# Nanobody replacements against a (2Fe-2S)-binding protein

A proline ended the target chain, closing a glutamate-rich loop at a site otherwise built largely from strands. The target was a (2Fe-2S)-binding protein from Actinomycetes, possibly a single domain, and the binder was a 126-residue nanobody.

Target sequence: MAHVLRQVTEDLILIAMGGRRVLAQADCPHRGGRLLFSHVNERTLRISCPLHLSSFDIVDGKVASGPACDPLRIHAVLPEEGELP

Starting binder: QVQLQESGGGLVQAGGSLRLSCAASGGISSILRMAWFRQAPGKAREFAAGIIPVIDRTDYEDSVKGRFTISRDNAKNTMYLQMNSLKPEDTAVYYCAAQLIEGQLGYNRESEFDYWGKGTQVTVSS

Predicted starting complex, target first:
Amino acid sequence: MAHVLRQVTEDLILIAMGGRRVLAQADCPHRGGRLLFSHVNERTLRISCPLHLSSFDIVDGKVASGPACDPLRIHAVLPEEGELP
Amino acid sequence: QVQLQESGGGLVQAGGSLRLSCAASGGISSILRMAWFRQAPGKAREFAAGIIPVIDRTDYEDSVKGRFTISRDNAKNTMYLQMNSLKPEDTAVYYCAAQLIEGQLGYNRESEFDYWGKGTQVTVSS
Repeated sequence: MAHVLRQVTEDLILIAMGGRRVLAQADCPHRGGRLLFSHVNERTLRISCPLHLSSFDIVDGKVASGPACDPLRIHAVLPEEGELP
Repeated sequence: QVQLQESGGGLVQAGGSLRLSCAASGGISSILRMAWFRQAPGKAREFAAGIIPVIDRTDYEDSVKGRFTISRDNAKNTMYLQMNSLKPEDTAVYYCAAQLIEGQLGYNRESEFDYWGKGTQVTVSS
């Protein structure tokens, strides 16, 4: 039942929780808070930016609560844990 | 396991061009990022260019910007480095590298990459 927030590049964060794994923008769309340091809610599949507490659904990036108006950009939805060959 | 094979290196006169290729095989669906590194004689290996296809992002080391272009052909699972306006200081062994989505955290740019090719020599004569 662990969640994973992992900075994979300067611009990308891996968010893994609740059986979901997504690649998203690493900075909050509101004012650029570092999402690596976010609080997550595994039950609701939401990530909350530490700077101004905007929260986003990790499946579709929609704003769950403000102050952000723009959705979180989800670049890819990954298959569940794959075997490394 | 990801396997990387470089080709296209060689000897070229200053001002010339070369195109390097890196063919990837194996567990390629796990690759997040690919890059070219280069190692000149007596120097540490350094980043030259990288590509993150999922966000259509390319990055270049300052000394190669405007001269080198990285690209990828997803159908062939092959990354390219077009090197134009080559200079003697571009002489190096060029390595293809791949970063996995679930690879280890790196303490520097080189350590972020999980798999490496054997390298291909590029020699630029004056």

All structures and binding changes were computed, and none was measured in the laboratory. Numbering ran sequentially along each chain, with no antibody scheme. Each round was compared with the baseline, the best design up to then.

## Round 1

CDR3 received I to F at position 101 and Y to H at position 115. The starting binder had no reliable pose from which to read contacts. Predicted affinity stayed about where it was. The variant's placement was equally uncertain, and neither replacement was kept.

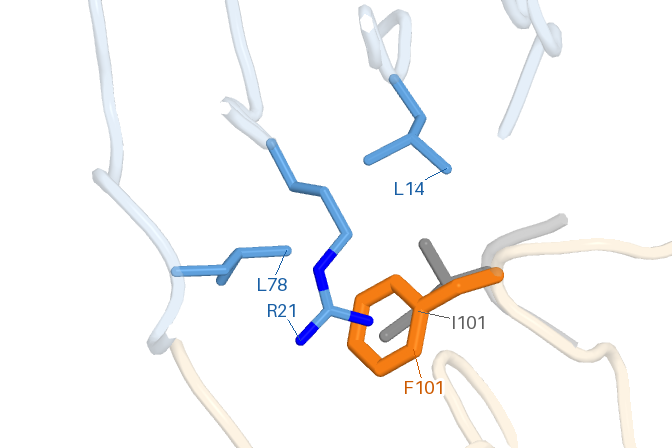
I to F at position 101 with target L14, R21 and L78, the old binder overlaid on the new pose (old side chain gray, new orange, target blue). In every panel, a dashed line is a polar contact in that particular model; only those that persist from model to model count as bonds in the text.

## Round 2

CDR3 of the still unplaced binder received E to D at position 102, G to E at position 106 and E to Y at position 112. The predicted call was far better, making this the baseline. Binder Y112 hydrogen-bonded through its backbone to target R6 and lay against Q7. Binder D102 grazed target R6, while E106 made no lasting contact. No single replacement could be credited.

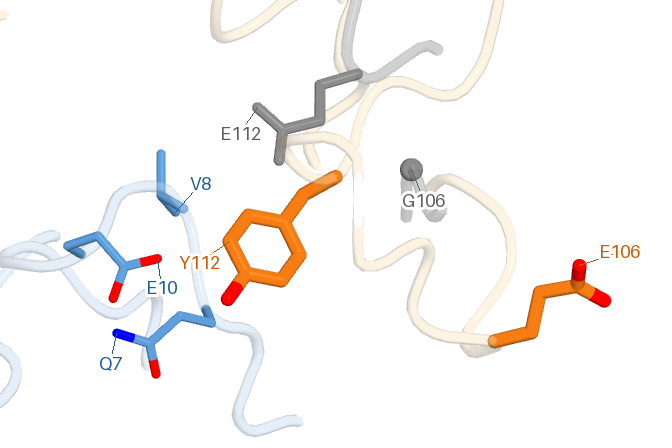
Replacements at positions 112 and 106 with target Q7, V8 and E10.

## Round 3

The replacements were Q to E at position 99, L to F at position 105 and R to K at position 109. Only binder Q99 had held steady contacts, hydrogen-bonding to the target Q7 backbone and resting on V8. Modelled affinity was far lower, and the variant was dropped. No reliable pose remained, perhaps because a charge beside target V8 was costly.

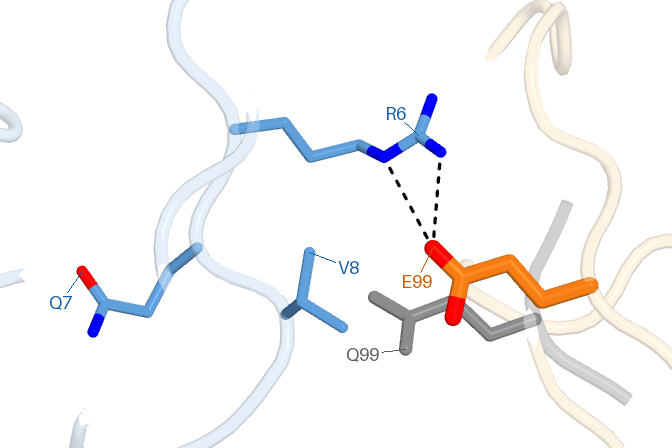
Q to E at position 99 with target R6, Q7 and V8.

## Round 4

This round combined Q to R at position 104 with Y to E at position 112. Both old residues had made backbone hydrogen bonds to target R6, and the tyrosine had touched Q7. The pair was predicted to reduce affinity and was discarded. Binder E112 retained its bond without the packing, and R104 lost contact. Either loss might have loosened CDR3.

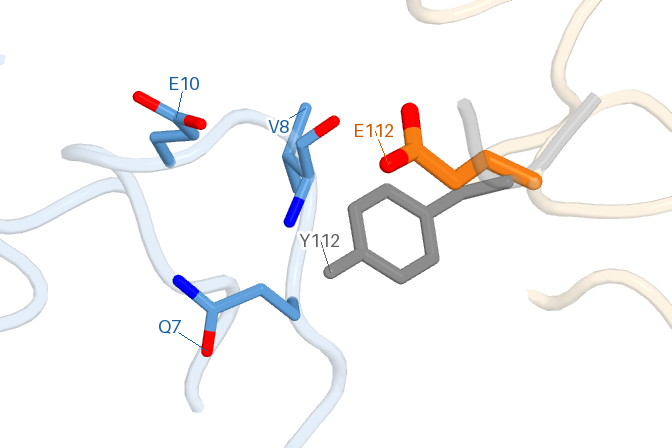
Y to E at position 112 with target Q7, V8 and E10.

## Round 5

L to D at position 32 accompanied Y to F at position 112. The CDR1 leucine had nestled against target V8, L23 and L84, and the tyrosine against Q7. Binding was expected to be far weaker, so the baseline stood. The pose became uncertain, plausibly because aspartate was poorly suited to that nonpolar patch.

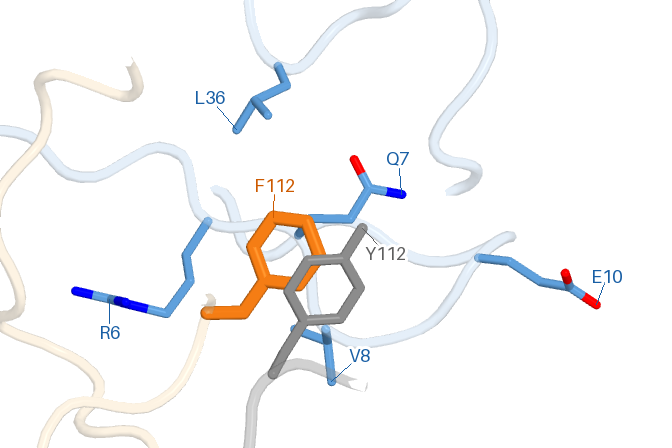
Y to F at position 112 with target R6, Q7, V8, E10 and L36.

## Round 6

The binder received I to T at position 52 and L to F at position 105. The CDR2 isoleucine had brushed target V8, T9 and L12, while the leucine had no steady partner. Predicted affinity fell, and neither was kept. Binder T52 lost contact, F105 grazed target R6, and binder R33 lost its bond to the target V8 backbone. The isoleucine may have supported that neighboring interaction.

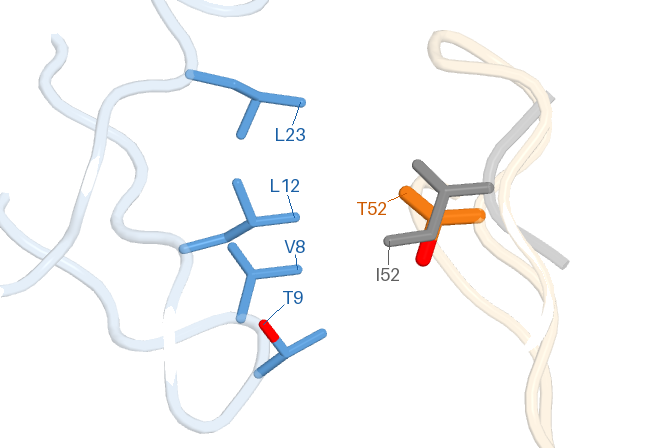
I to T at position 52 with target V8, T9, L12 and L23.

## Round 7

The replacements were I to V at position 31, L to Y at position 32 and Y to N at position 112. The old residues had respectively grazed target L84, filled the V8, L23 and L84 patch, and contacted R6 and Q7. The computed verdict was far worse, leaving the baseline unchanged. No dependable pose survived, and tyrosine may have crowded the patch.

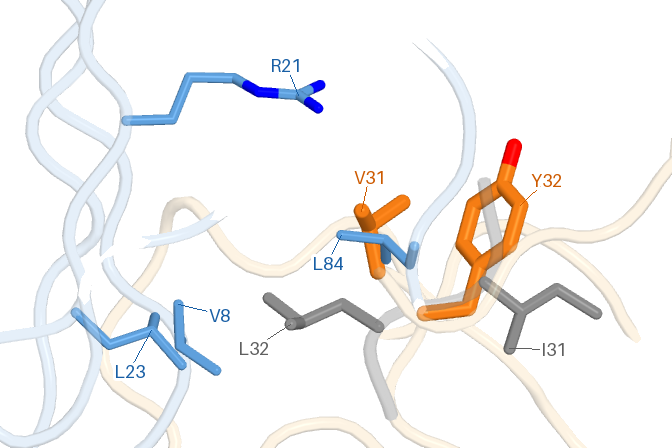
Replacements at positions 32 and 31, overlaid on the earlier pose, with target V8, R21, L23 and L84.

## Round 8

CDR3 received Q to L at position 99, I to L at position 101 and Y to D at position 112. The old residues had met target Q7 and V8; L14, R21 and L84; and R6 and Q7, respectively. Modelled affinity was similar, and the baseline stayed. Binder L99 leaned on target R6, L101 kept the same partners, and D112 preserved the backbone bond. An aromatic ring at position 112 therefore seemed dispensable.

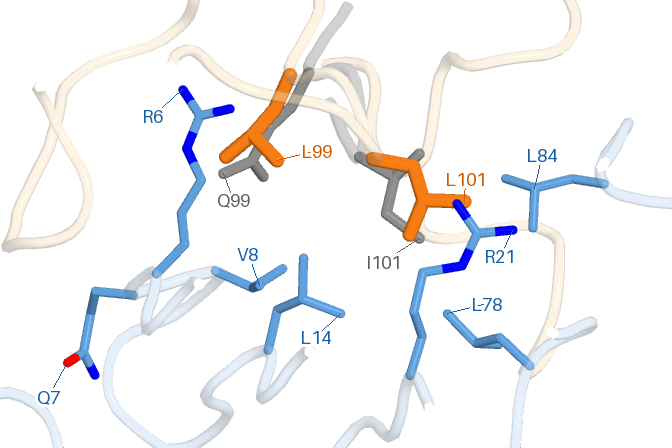
Replacements at positions 101 and 99 with target R6, Q7, V8, L14, R21, L78 and L84.

## Round 9

CDR1 received I to T at position 28 and S to G at position 29. The isoleucine had no steady partner, while the serine had touched target E83 and paired backbones with L84. The variant was predicted to enhance affinity and became the baseline. Binder G29 kept only the backbone bond, and T28 stayed clear. Glycine's flexibility may have eased the pairing, though the contacts showed no gain.

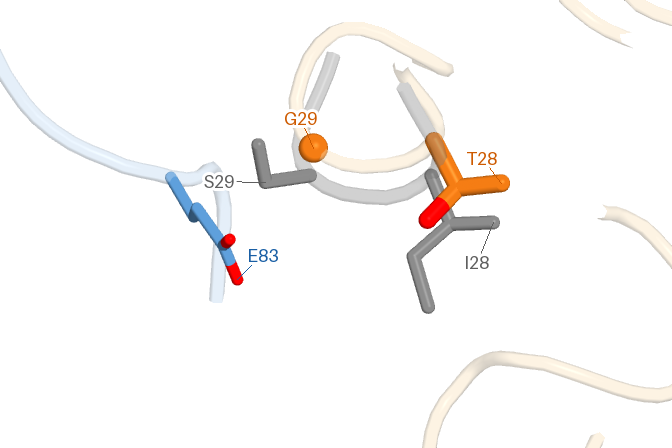
Replacements at positions 29 and 28 with target E83.

## Round 10

This round joined L to F at position 32, Q to L at position 99 and Y to H at position 112. The old residues had contacted the target's leucine-rich patch, Q7 and V8, and Q7 and T9, respectively. Binding was expected to weaken, and the set was dropped. Binder F32 kept the same partners, L99 lay on target R6 and V8, and H112 only skimmed R6. The contacts did not single out a cause.

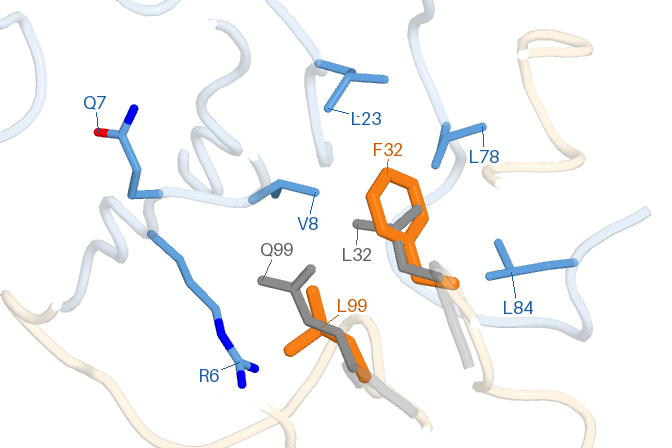
Replacements at positions 32 and 99 with target R6, Q7, V8, L23, L78 and L84.

## Round 11

R to Q at position 33 accompanied V to L at position 54. The arginine had bonded to the target V8 backbone and touched T9, while the valine had rested on L78 and P85. Predicted affinity fell sharply, and the baseline stood. Binder Q33 kept the bond, but L54 lost target P85, and binder G29, L32 and I101 all lost target L84. The longer leucine may have displaced the target's tail.

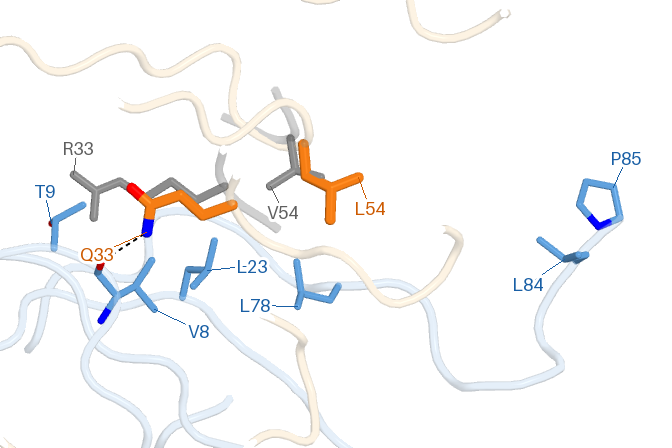
Replacements at positions 54 and 33 with target V8, T9, L23, L78, L84 and P85.

## Round 12

The replacements were D to R at position 102 and E to S at position 106, neither previously in steady contact. The predicted call was worse, and both were discarded. Binder R102 reached target V4, while S106 remained free. Making the loop more positive near target R6 may have been unfavorable.

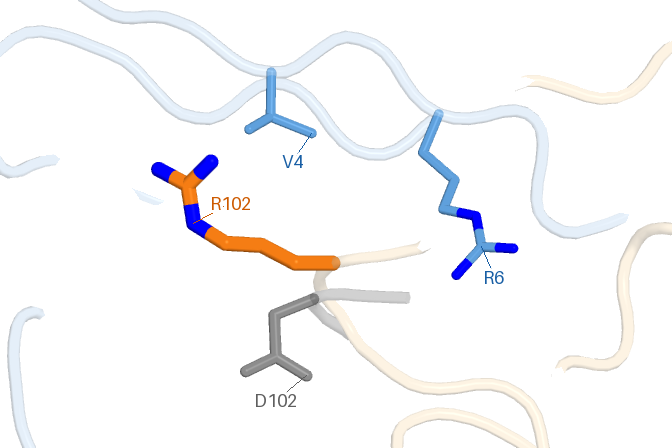
D to R at position 102 with target V4 and R6.

## Round 13

L to V at position 32 accompanied L to Y at position 105. The former leucine had packed against target V8, L23 and L84, and the latter had grazed R6. Modelled affinity was far lower, so neither was kept. Binder V32 merely brushed target L23, Y105 made no lasting contact, and V54 lost target P85. Valine was probably too short to fill the patch.

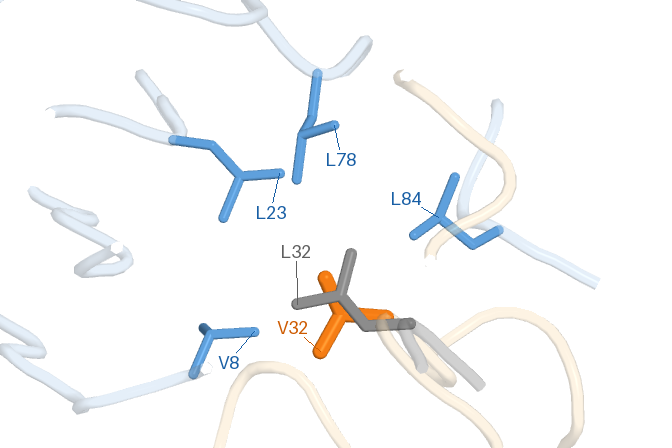
L to V at position 32 with target V8, L23, L78 and L84.

## Round 14

CDR3 received Q to L at position 99, I to R at position 101 and L to P at position 105. The old residues had met target Q7 and V8; L14, R21 and L84; and, lightly, R6. The set was predicted to enhance affinity and became the baseline. Binder L99 covered target R6 and V8, and P105 touched V4. Binder R101 hydrogen-bonded to the target P79 and G82 backbones and, through its own backbone, to R21, while packing against R21, E81 and L84. These bonds plausibly outweighed repulsion from R21, although arginine was not tested alone.

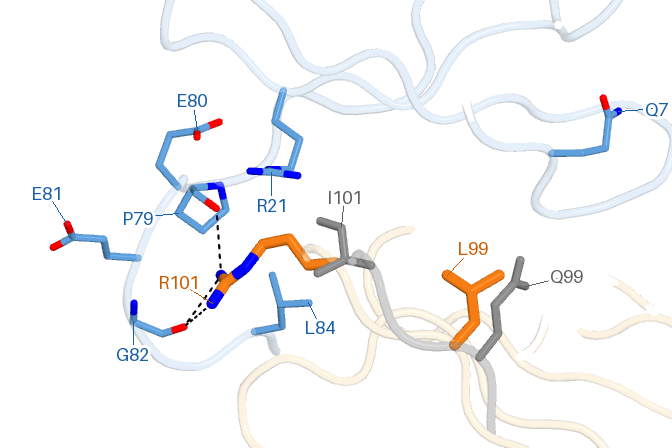
Replacements at positions 101 and 99 with target Q7, R21, P79, E80, E81, G82 and L84.

## Round 15

R to H at position 101 accompanied F to L at position 113. The arginine had bridged target R21 and the acidic loop, and the phenylalanine had grazed R6. Binding was expected to be far weaker, and the baseline remained. Binder H101 still met target R21 and E81, but L113 lost contact and G29 lost its bond to target L84. Histidine apparently could not reach the loop's backbone.

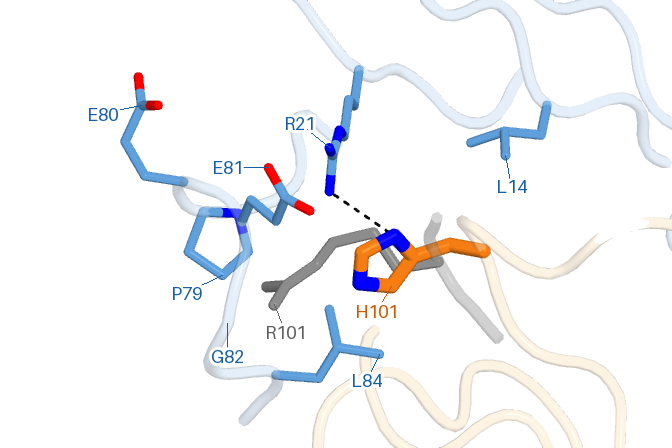
R to H at position 101 with target L14, R21, P79, E80, E81, G82 and L84.

## Round 16

The binder received T to I at position 58 and Y to Q at position 112. The threonine had no steady partner, and the tyrosine had rested on target Q7. Predicted affinity rose, and both were carried forward. Binder I58 stayed clear, and Q112 lightly touched target R6, Q7 and V8. These sparse contacts did not explain the gain.

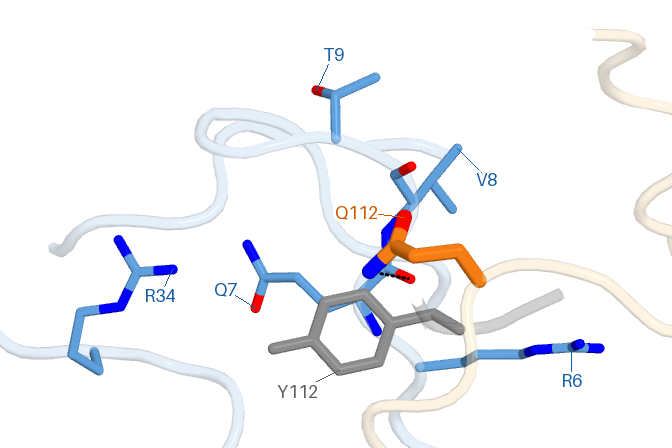
Y to Q at position 112 with target R6, Q7, V8, T9 and R34.

## Round 17

I to Y at position 55 accompanied Q to S at position 112. The isoleucine had packed against target L23 and H75, and the glutamine had skimmed R6, Q7 and V8. The computed verdict was far worse, and the variant was dropped. The pose became unreliable, possibly because tyrosine was too bulky there.

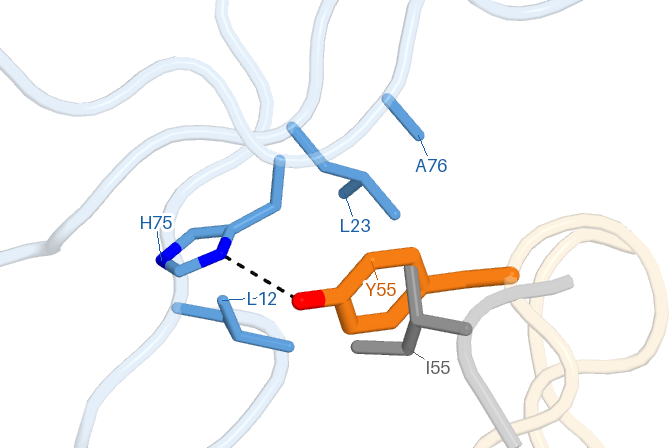
I to Y at position 55 with target L12, L23, H75 and A76.

## Final design and site preferences

The best design came from round 16 and accumulated the replacements of rounds 2, 9, 14 and 16. It had a confident modelled interface and was predicted to bind far better than the start.

Final binder: QVQLQESGGGLVQAGGSLRLSCAASGGTGSILRMAWFRQAPGKAREFAAGIIPVIDRIDYEDSVKGRFTISRDNAKNTMYLQMNSLKPEDTAVYYCAALLRDGQPEYNRESQFDYWGKGTQVTVSS

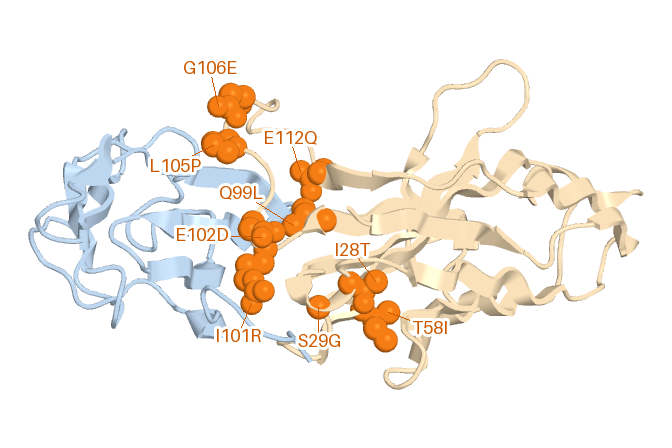
The final complex, with the target pale blue, the binder pale orange and side chains differing from the start as orange spheres.

The predictions favored medium-sized aliphatic side chains on the target's nonpolar surface: binder L32 against target L78 and L84, V54 against L78 and P85, I55 against L23 and H75, and L99 against R6 and V8.

They also favored hydrogen bonds to exposed target backbone, made by binder G29 to L84 and by arginines at positions 33, 72, 101 and 109 to V8, P85, P79 and G82, and L36, respectively. Salt bridges joined binder R57 to target D11 and binder D114 to target R6.

Disfavored variants included those with charged, aromatic or smaller residues at position 32, larger ones at 54 or 55, histidine at 101, or less negative charge at 102 and 106. Because replacements always came in groups, each of these preferences remained an inference.